Side-chain swaps in a minibinder against a LacI/GalR-like sensor domain

Target, a transcriptional regulator LacI/GalR-like sensor domain-containing protein: MVVDSDAGDHYTVVDTDQAGGTRAAVRHLLGLGHRTVWHLGGPEDSFAAQRRTAAWREALTEAGRVPPPLVRGDWSADSGYRAGLELAARDECTAVFAANDQMALGLLRALHERGRRVPEDVSVIGFDDIPEASSFLPPLTTLHQDFAEVGRLCVEAVLRKMRQAGPERGTTLVPTRLVLRASTAPPP

Starting minibinder, 67 residues: MSDSERLAREIEERVEEMAAELYGDVEAVVDEDAEKVYIRDKGTGREEAVPLEYLRRALEEDLARER

A model of the two together, with the target as the first chain:
Amino acid sequence: MVVDSDAGDHYTVVDTDQAGGTRAAVRHLLGLGHRTVWHLGGPEDSFAAQRRTAAWREALTEAGRVPPPLVRGDWSADSGYRAGLELAARDECTAVFAANDQMALGLLRALHERGRRVPEDVSVIGFDDIPEASSFLPPLTTLHQDFAEVGRLCVEAVLRKMRQAGPERGTTLVPTRLVLRASTAPPP
Amino acid sequence: MSDSERLAREIEERVEEMAAELYGDVEAVVDEDAEKVYIRDKGTGREEAVPLEYLRRALEEDLARER
Repeated sequence: MVVDSDAGDHYTVVDTDQAGGTRAAVRHLLGLGHRTVWHLGGPEDSFAAQRRTAAWREALTEAGRVPPPLVRGDWSADSGYRAGLELAARDECTAVFAANDQMALGLLRALHERGRRVPEDVSVIGFDDIPEASSFLPPLTTLHQDFAEVGRLCVEAVLRKMRQAGPERGTTLVPTRLVLRASTAPPP
Repeated sequence: MSDSERLAREIEERVEEMAAELYGDVEAVVDEDAEKVYIRDKGTGREEAVPLEYLRRALEEDLARER
């Protein structure tokens, strides 16, 4: 399985399509008319956070937009709240892509406490589609990752490796899907 | 039995079931301290490890679908 660790040319790599999902989130927000998309990134030492941040920056650059300054959390809702207070203080911030749903939850609390309404003043998109995301206030637009399929493919890859098959190479990216709920809208 | 121990057993069982569908006869053991699931072929004794988080998330997704 997995692995984006070391010898990808000898193993099948199974992961979700981080870049594709992030690009879909940025495209959605720009398509609603937002001038840019702010990013609440995950921790710098996380490969998933690195990939989502890189895809966010690339998607904005490809659309001719200058990426705003990056704000980071540590995946936790509490860190999303603290970063959210910084974002809420910026009047030009009308759209935020949070690197996971837990930080999006904290961000929503920060925006609420600072009088910035979601989605009317600030649009928010998360990542993961955790079971609770449909019960956030507002219900969270986010990216769904099909971890059931990832798990199945991981077991397949392990079995192939244990059956010795010689060096085997390939990357399988399980698609992500944008789930539209109620946390995004055109800019005020 | 704690919810964590119950979840670990469910993960082990699901891995073994998925492997059986692919004609693999394995034993799976969750090691929460190492954050890995060890998968051992019963016939050859070969063993591989996968990150626990991936399989835990896969199980959680399956349970959400069964509602």

The site centred on a target helix running from Phe147 to Arg163. It offered nonpolar side chains, including Val155, Val158, Leu159 and Met162, with the acidic loop residues Asp128 and Asp146 near its beginning. The binder met it with two helices, two strands and a loop.

All structures and binding changes here came from a computational model, and none was measured. Each trial was made on the running best, initially the starting design, and swaps were carried forward only where stated.

Trial 1. Y54M replaced a tyrosine in the binder's second helix that rested against target Met1. With this swap applied, predicted binding stayed about flat. Met54 reached target Val150 and Cys154 instead, so one nonpolar contact may simply have been traded for another.

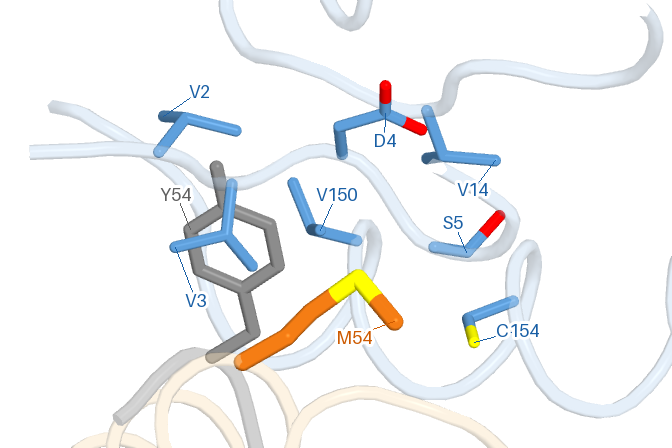
Y54M, with the old side chain in gray, the new one in orange and target residues, including Val150 and Cys154, in blue. Each close-up shows one of several predicted models, with close polar atoms joined by dashes; the text counts only contacts that most of the models share.

Trial 2. G24A changed a binder loop glycine that grazed target Leu159 and Arg163, and R57Y replaced a second-helix arginine that formed a salt bridge with target Asp128 and lay against Phe147. The binder carrying both was predicted to underperform the running best. Ala24 met Leu159, and Tyr57 kept Phe147 but lost the bridge. Elsewhere, binder Val50 replaced Ile39 against target Val158, and binder Arg65 lost its bridge to target Asp146. Weaker charge pairing may explain the drop, though neither swap was isolated.

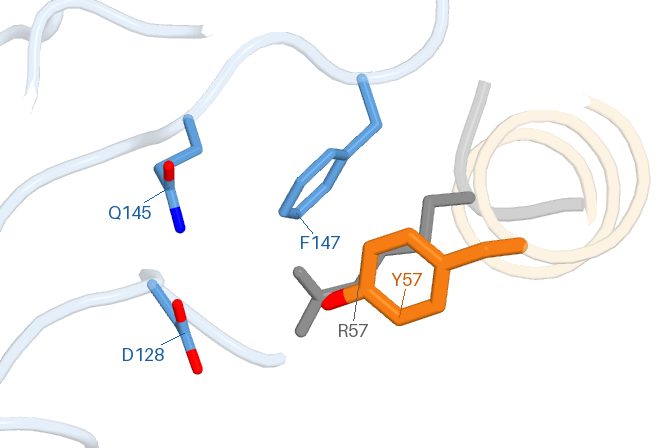
R57Y beside target Asp128, Gln145 and Phe147.

Trial 3. D41L altered a second-strand aspartate touching target Met162, while R65Y removed the second-helix arginine paired with target Asp146. The change seemed to hurt in the model. The variant could not be placed reliably on the target, so its contacts offered no explanation.

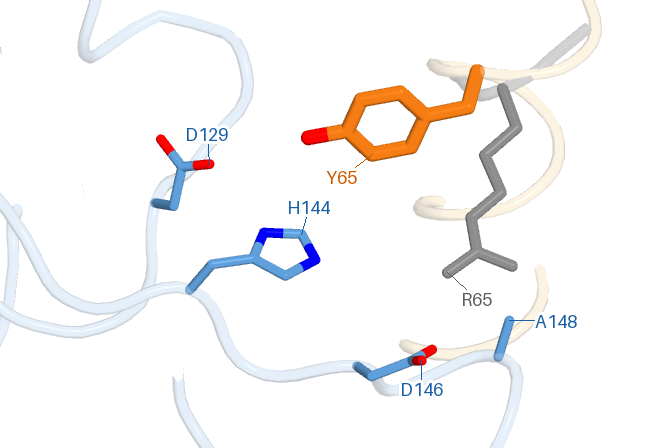
R65Y, laid onto the earlier design's pose, near target Asp129, His144, Asp146 and Ala148.

Trial 4. I39F put an aromatic ring in the binder's second strand, where isoleucine had leaned on target Val158. In terms of predicted binding, it made the binder far inferior to the running best. No dependable bound arrangement emerged. The ring was perhaps too bulky for the space between the strand and the target helix.

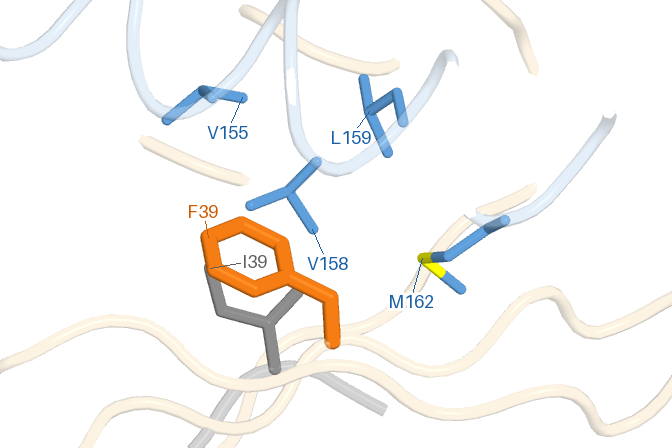
I39F with target Val155, Val158, Leu159 and Met162.

Trial 5. I39Y and R57W replaced the isoleucine on target Val158 and the arginine engaging target Asp128 and Phe147. Together they yielded a far looser binder in the prediction, with uncertain placement. Crowding at position 39 would fit trial 4, although the tryptophan could also have contributed.

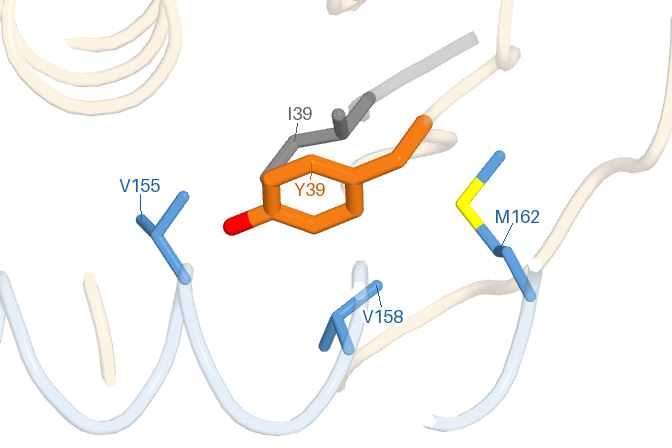
I39Y with target Val155, Val158 and Met162.

Trial 6. M18D changed a first-helix methionine lying on target Arg152 and Val155, and Y54W enlarged the ring touching target Met1. With both, the binder was expected to grip about the same. Asp18 made no lasting contact, while Trp54 touched Met1 and Val150. Binder Tyr23 settled against target Leu159, Met162 and Arg163, and binder Ile39 left target Val158. Gains and losses may have cancelled.

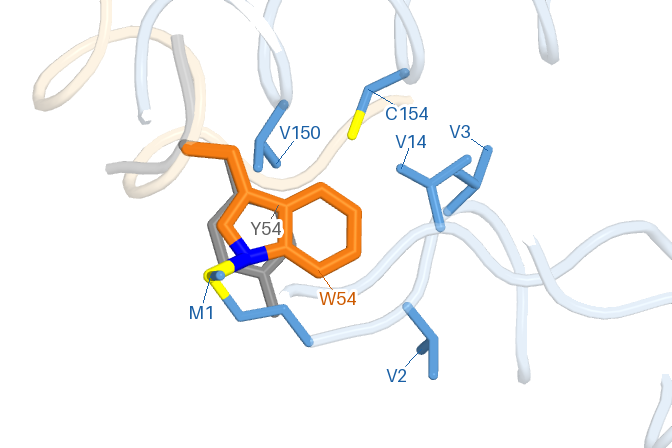
Y54W among target Met1, Val2, Val150 and Cys154.

Trial 7. R57K exchanged the arginine on target Asp128 and Phe147 for another positive residue. When it was applied, computed binding stayed roughly level. Lys57 kept the Phe147 contact without the salt bridge, suggesting that the bridge itself was dispensable, at least when a long, positive side chain remained.

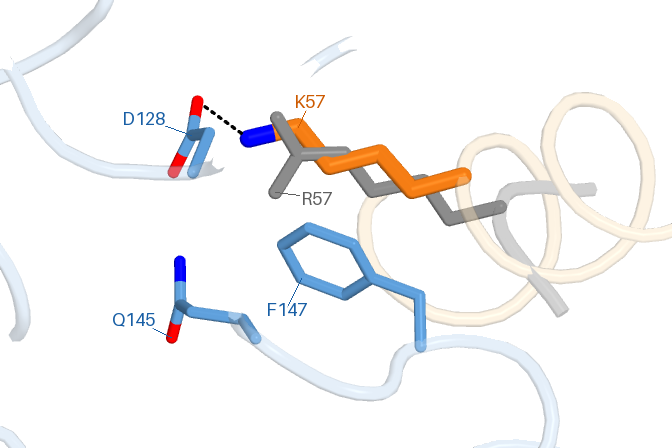
R57K beside target Asp128, Gln145 and Phe147.

Trial 8. R65E reversed the charge of the binder residue paired with target Asp146. This variant roughly matched the running best in predicted binding. Glu65 found no steady partner. The original bridge, close to the binder's C-terminus and perhaps exposed to water, had probably contributed little.

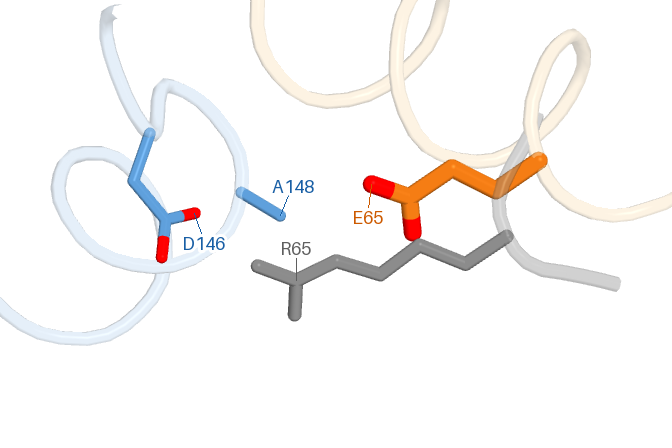
R65E near target Asp146 and Ala148.

Trial 9. I39L reshaped the side chain on target Val158, and E61R replaced a second-helix glutamate that touched target Ala148 and sat near the similarly charged Asp146. The change seemed to help predicted binding, and both swaps entered the running best. Leu39 kept Val158. Arg61 hydrogen-bonded to target His144 and the backbone of Asp128, Asp129 and Gln145, and lay against Phe147. Binder Val50, Leu55 and Ala58 gained contacts with target Val158, Gly151 and Phe147, respectively, while the bridge from binder Arg65 disappeared. Replacing a repelled acid with a long hydrogen-bond donor was a likely benefit, though this trial did not separate the swaps.

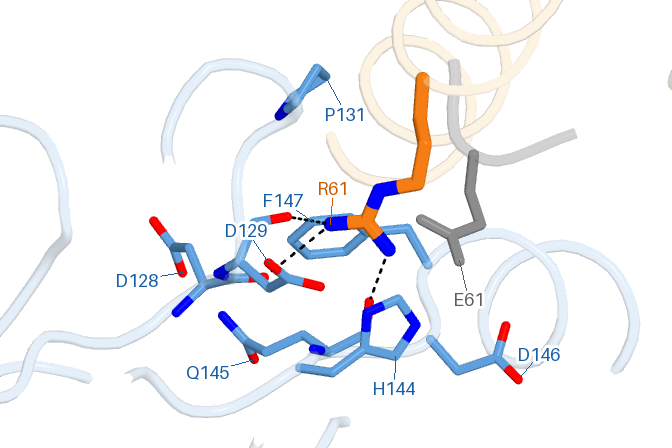
E61R with target Asp128, Asp129, His144, Gln145, Asp146 and Phe147.

Trial 10. M18Q put an amide of similar length in place of the methionine on target Arg152 and Val155. In terms of modelled binding, it made the binder far superior to the running best, and it was carried forward. Gln18 kept both contacts and added a hydrogen bond to the Arg152 backbone. Binder Val15 met target Val155, and binder Tyr23 gained packing against target Leu159 and Met162 while losing its backbone hydrogen bond to Arg163. Binder Leu39 left target Val158. Glutamine probably supplied a polar anchor without sacrificing packing, which may have seated the first helix better.

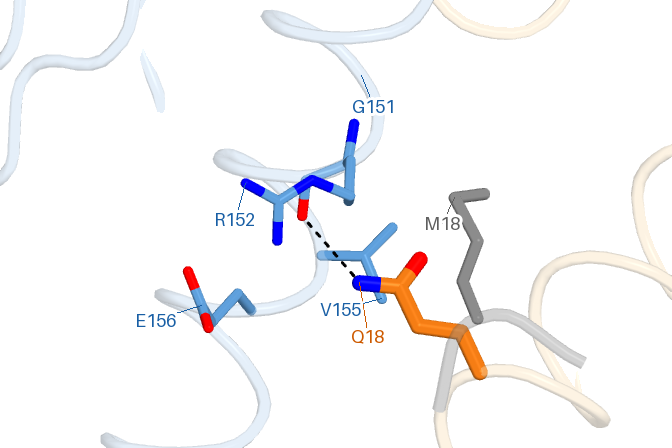
M18Q with target Gly151, Arg152, Val155 and Glu156.

Trial 11. Q18N shortened the amide on target Arg152 and Val155, and D41G removed a side chain that by now only brushed target Met162. Applied together, they yielded a far looser predicted binder, with no trustworthy placement. Asparagine may have fallen short of the target backbone, or glycine may have destabilized the binder's strand.

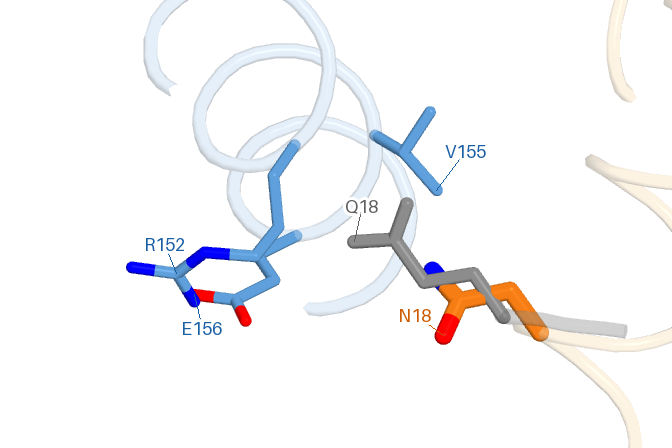
Q18N near target Arg152, Val155 and Glu156.

Trial 12. Y23L replaced the loop tyrosine spread over target Leu159, Met162 and Arg163, and E53D shortened a second-helix glutamate that scarcely reached target Met1. With these swaps, the binder was predicted to grip worse. Leu23 only skimmed Arg163, Asp53 had no stable contact, and binder Leu22 lost its backbone hydrogen bond to target Arg163. Reduced coverage of the helix end was a plausible cause, although E53D could not be excluded.

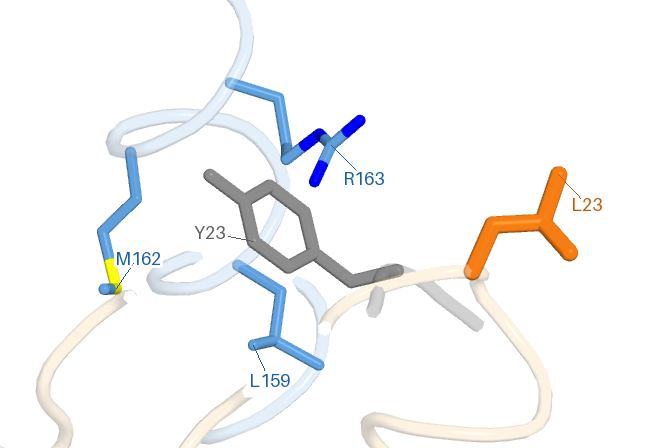
Y23L beside target Leu159, Met162 and Arg163.

Trial 13. L39V trimmed the leucine now resting on target Leu159. R61Q replaced the arginine engaging target His144, Phe147 and the backbone of Asp128, Asp129 and Gln145. Once both were applied, predicted binding fell sharply. Val39 touched target Val158 and Met162. Gln61 bonded to the backbone of target Gln145, Phe147 and Ala148, but no longer to Asp128, Asp129 or His144. Binder Val50 and Ala58 lost target Val155 and Ala148, respectively. The shorter, neutral glutamine may have suited the acidic loop poorly, though valine's share was unresolved.

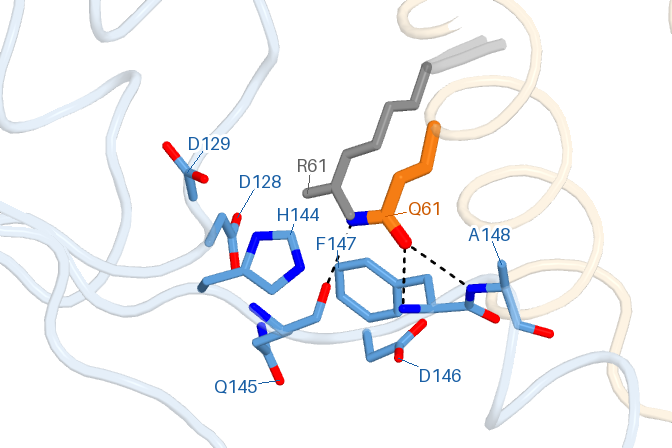
R61Q with target Asp128, Asp129, Gln145, Phe147 and Ala148.

Trial 14. Q18F replaced the glutamine on target Arg152 and Val155, and R57S cut back the arginine on target Asp128 and Phe147. The resulting binder was computed to underperform the running best by a wide margin. Its position on the target was unresolved. Phenylalanine cannot make glutamine's side-chain hydrogen bond and serine offers little packing surface, so either could have mattered.

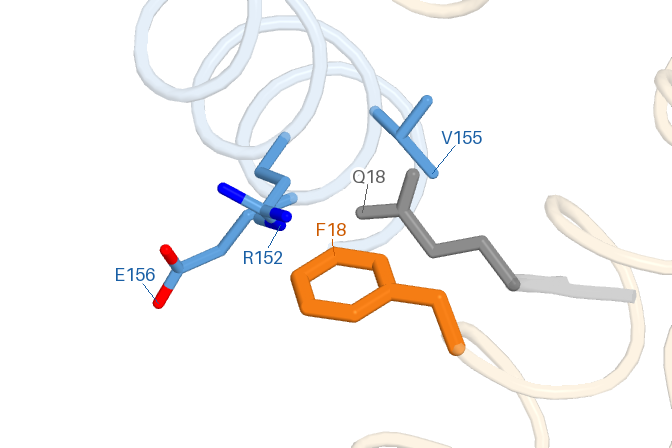
Q18F near target Arg152, Val155 and Glu156.

Trial 15. R61E alone restored the starting glutamate, removing the arginine that engaged target Asp128, Asp129, His144, Gln145 and Phe147. The change seemed to hurt predicted binding greatly. Glu61 lost those contacts and again sat near the negative Asp146, while binder Val50 slipped off target Val155. This isolated the value of Arg61, probably a combination of hydrogen bonding and charge complementarity.

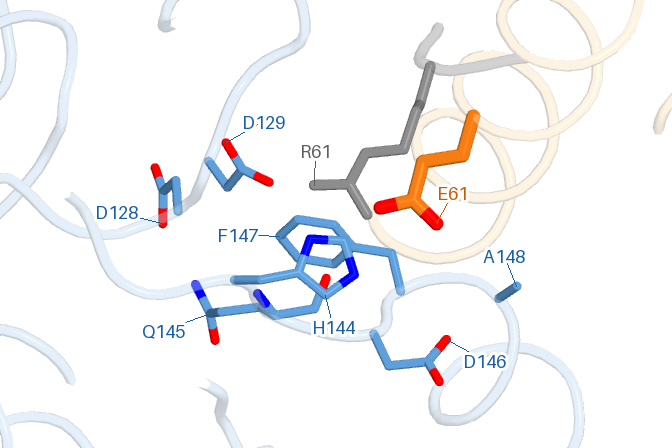
R61E with target Asp128, Asp129, His144 and Asp146.

Trial 16. Y23M replaced the ring on target Leu159, Met162 and Arg163, and R57V replaced the arginine on target Asp128 and Phe147. For expected binding, the pair left the binder far inferior to the running best. Met23 kept the same partners, and Val57 kept Phe147 without the salt bridge. Since lysine had lost that bridge harmlessly, the contacts did not explain so large a drop. Lost positive charge, valine's low helix propensity or methionine's flexibility might have contributed.

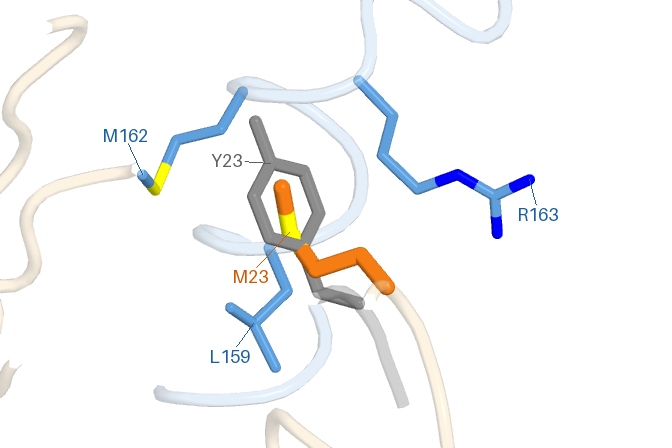
Y23M beside target Leu159, Met162 and Arg163.

Trial 17. L39Y exchanged the second-strand leucine on target Leu159 for tyrosine. Applied to this binder, it yielded far looser predicted binding, and no reliable complex emerged. As in trials 4 and 5, an aromatic ring at this position probably crowded the target helix.

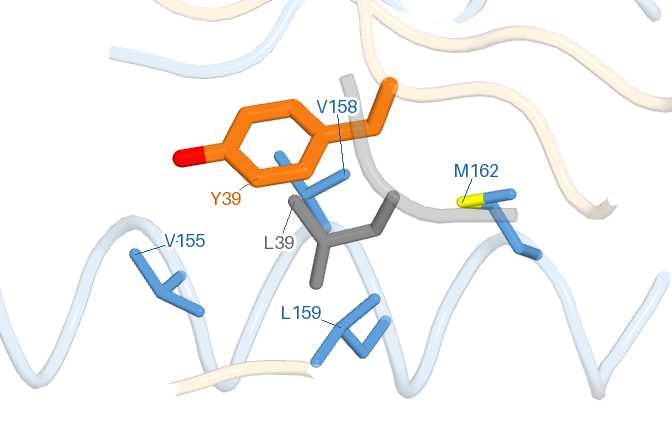
L39Y with target Val155, Val158, Leu159 and Met162.

The best design overall came from trial 10 and carried M18Q, I39L and E61R. It was predicted to bind far better than the start, with a confidently modelled interface.

Final sequence: MSDSERLAREIEERVEEQAAELYGDVEAVVDEDAEKVYLRDKGTGREEAVPLEYLRRALERDLARER

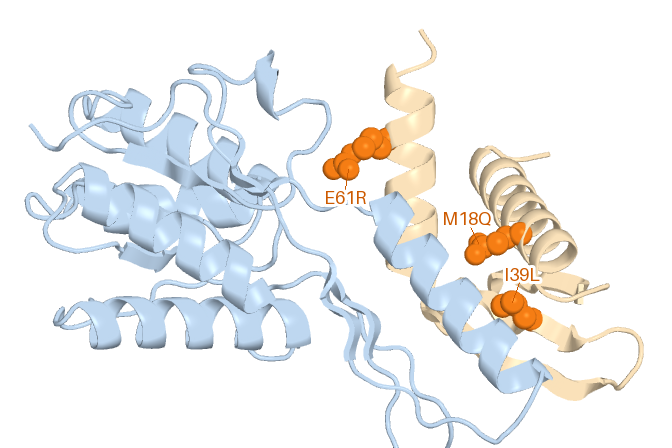
The whole final complex, with the target in pale blue, the binder in pale orange and the side chains changed by M18Q, I39L and E61R as orange spheres.

The predictions favored a binder that covered the target's nonpolar helix face and added hydrogen bonds to its backbone. The clearest preferences were arginine at binder position 61, long and positive enough to engage the loops around target Asp128 and Gln145, and glutamine at 18, which combined packing with a bond to the target Arg152 backbone. Position 39 suited a medium aliphatic side chain, although leucine was never shown on its own to beat isoleucine.

Binder Val15, Ala19, Leu22, Val50, Leu55 and Ala58 supplied nonpolar packing but were not varied. Tyrosine at 23 and a long, positive residue at 57 looked worth keeping, though the losses there all came from paired swaps. Position 54 tolerated other large hydrophobic residues, and the salt bridge from 65 appeared expendable. The predictions argued most directly against an aromatic ring at 39 and an acid at 61, and more tentatively against a shorter amide or a ring in place of Gln18.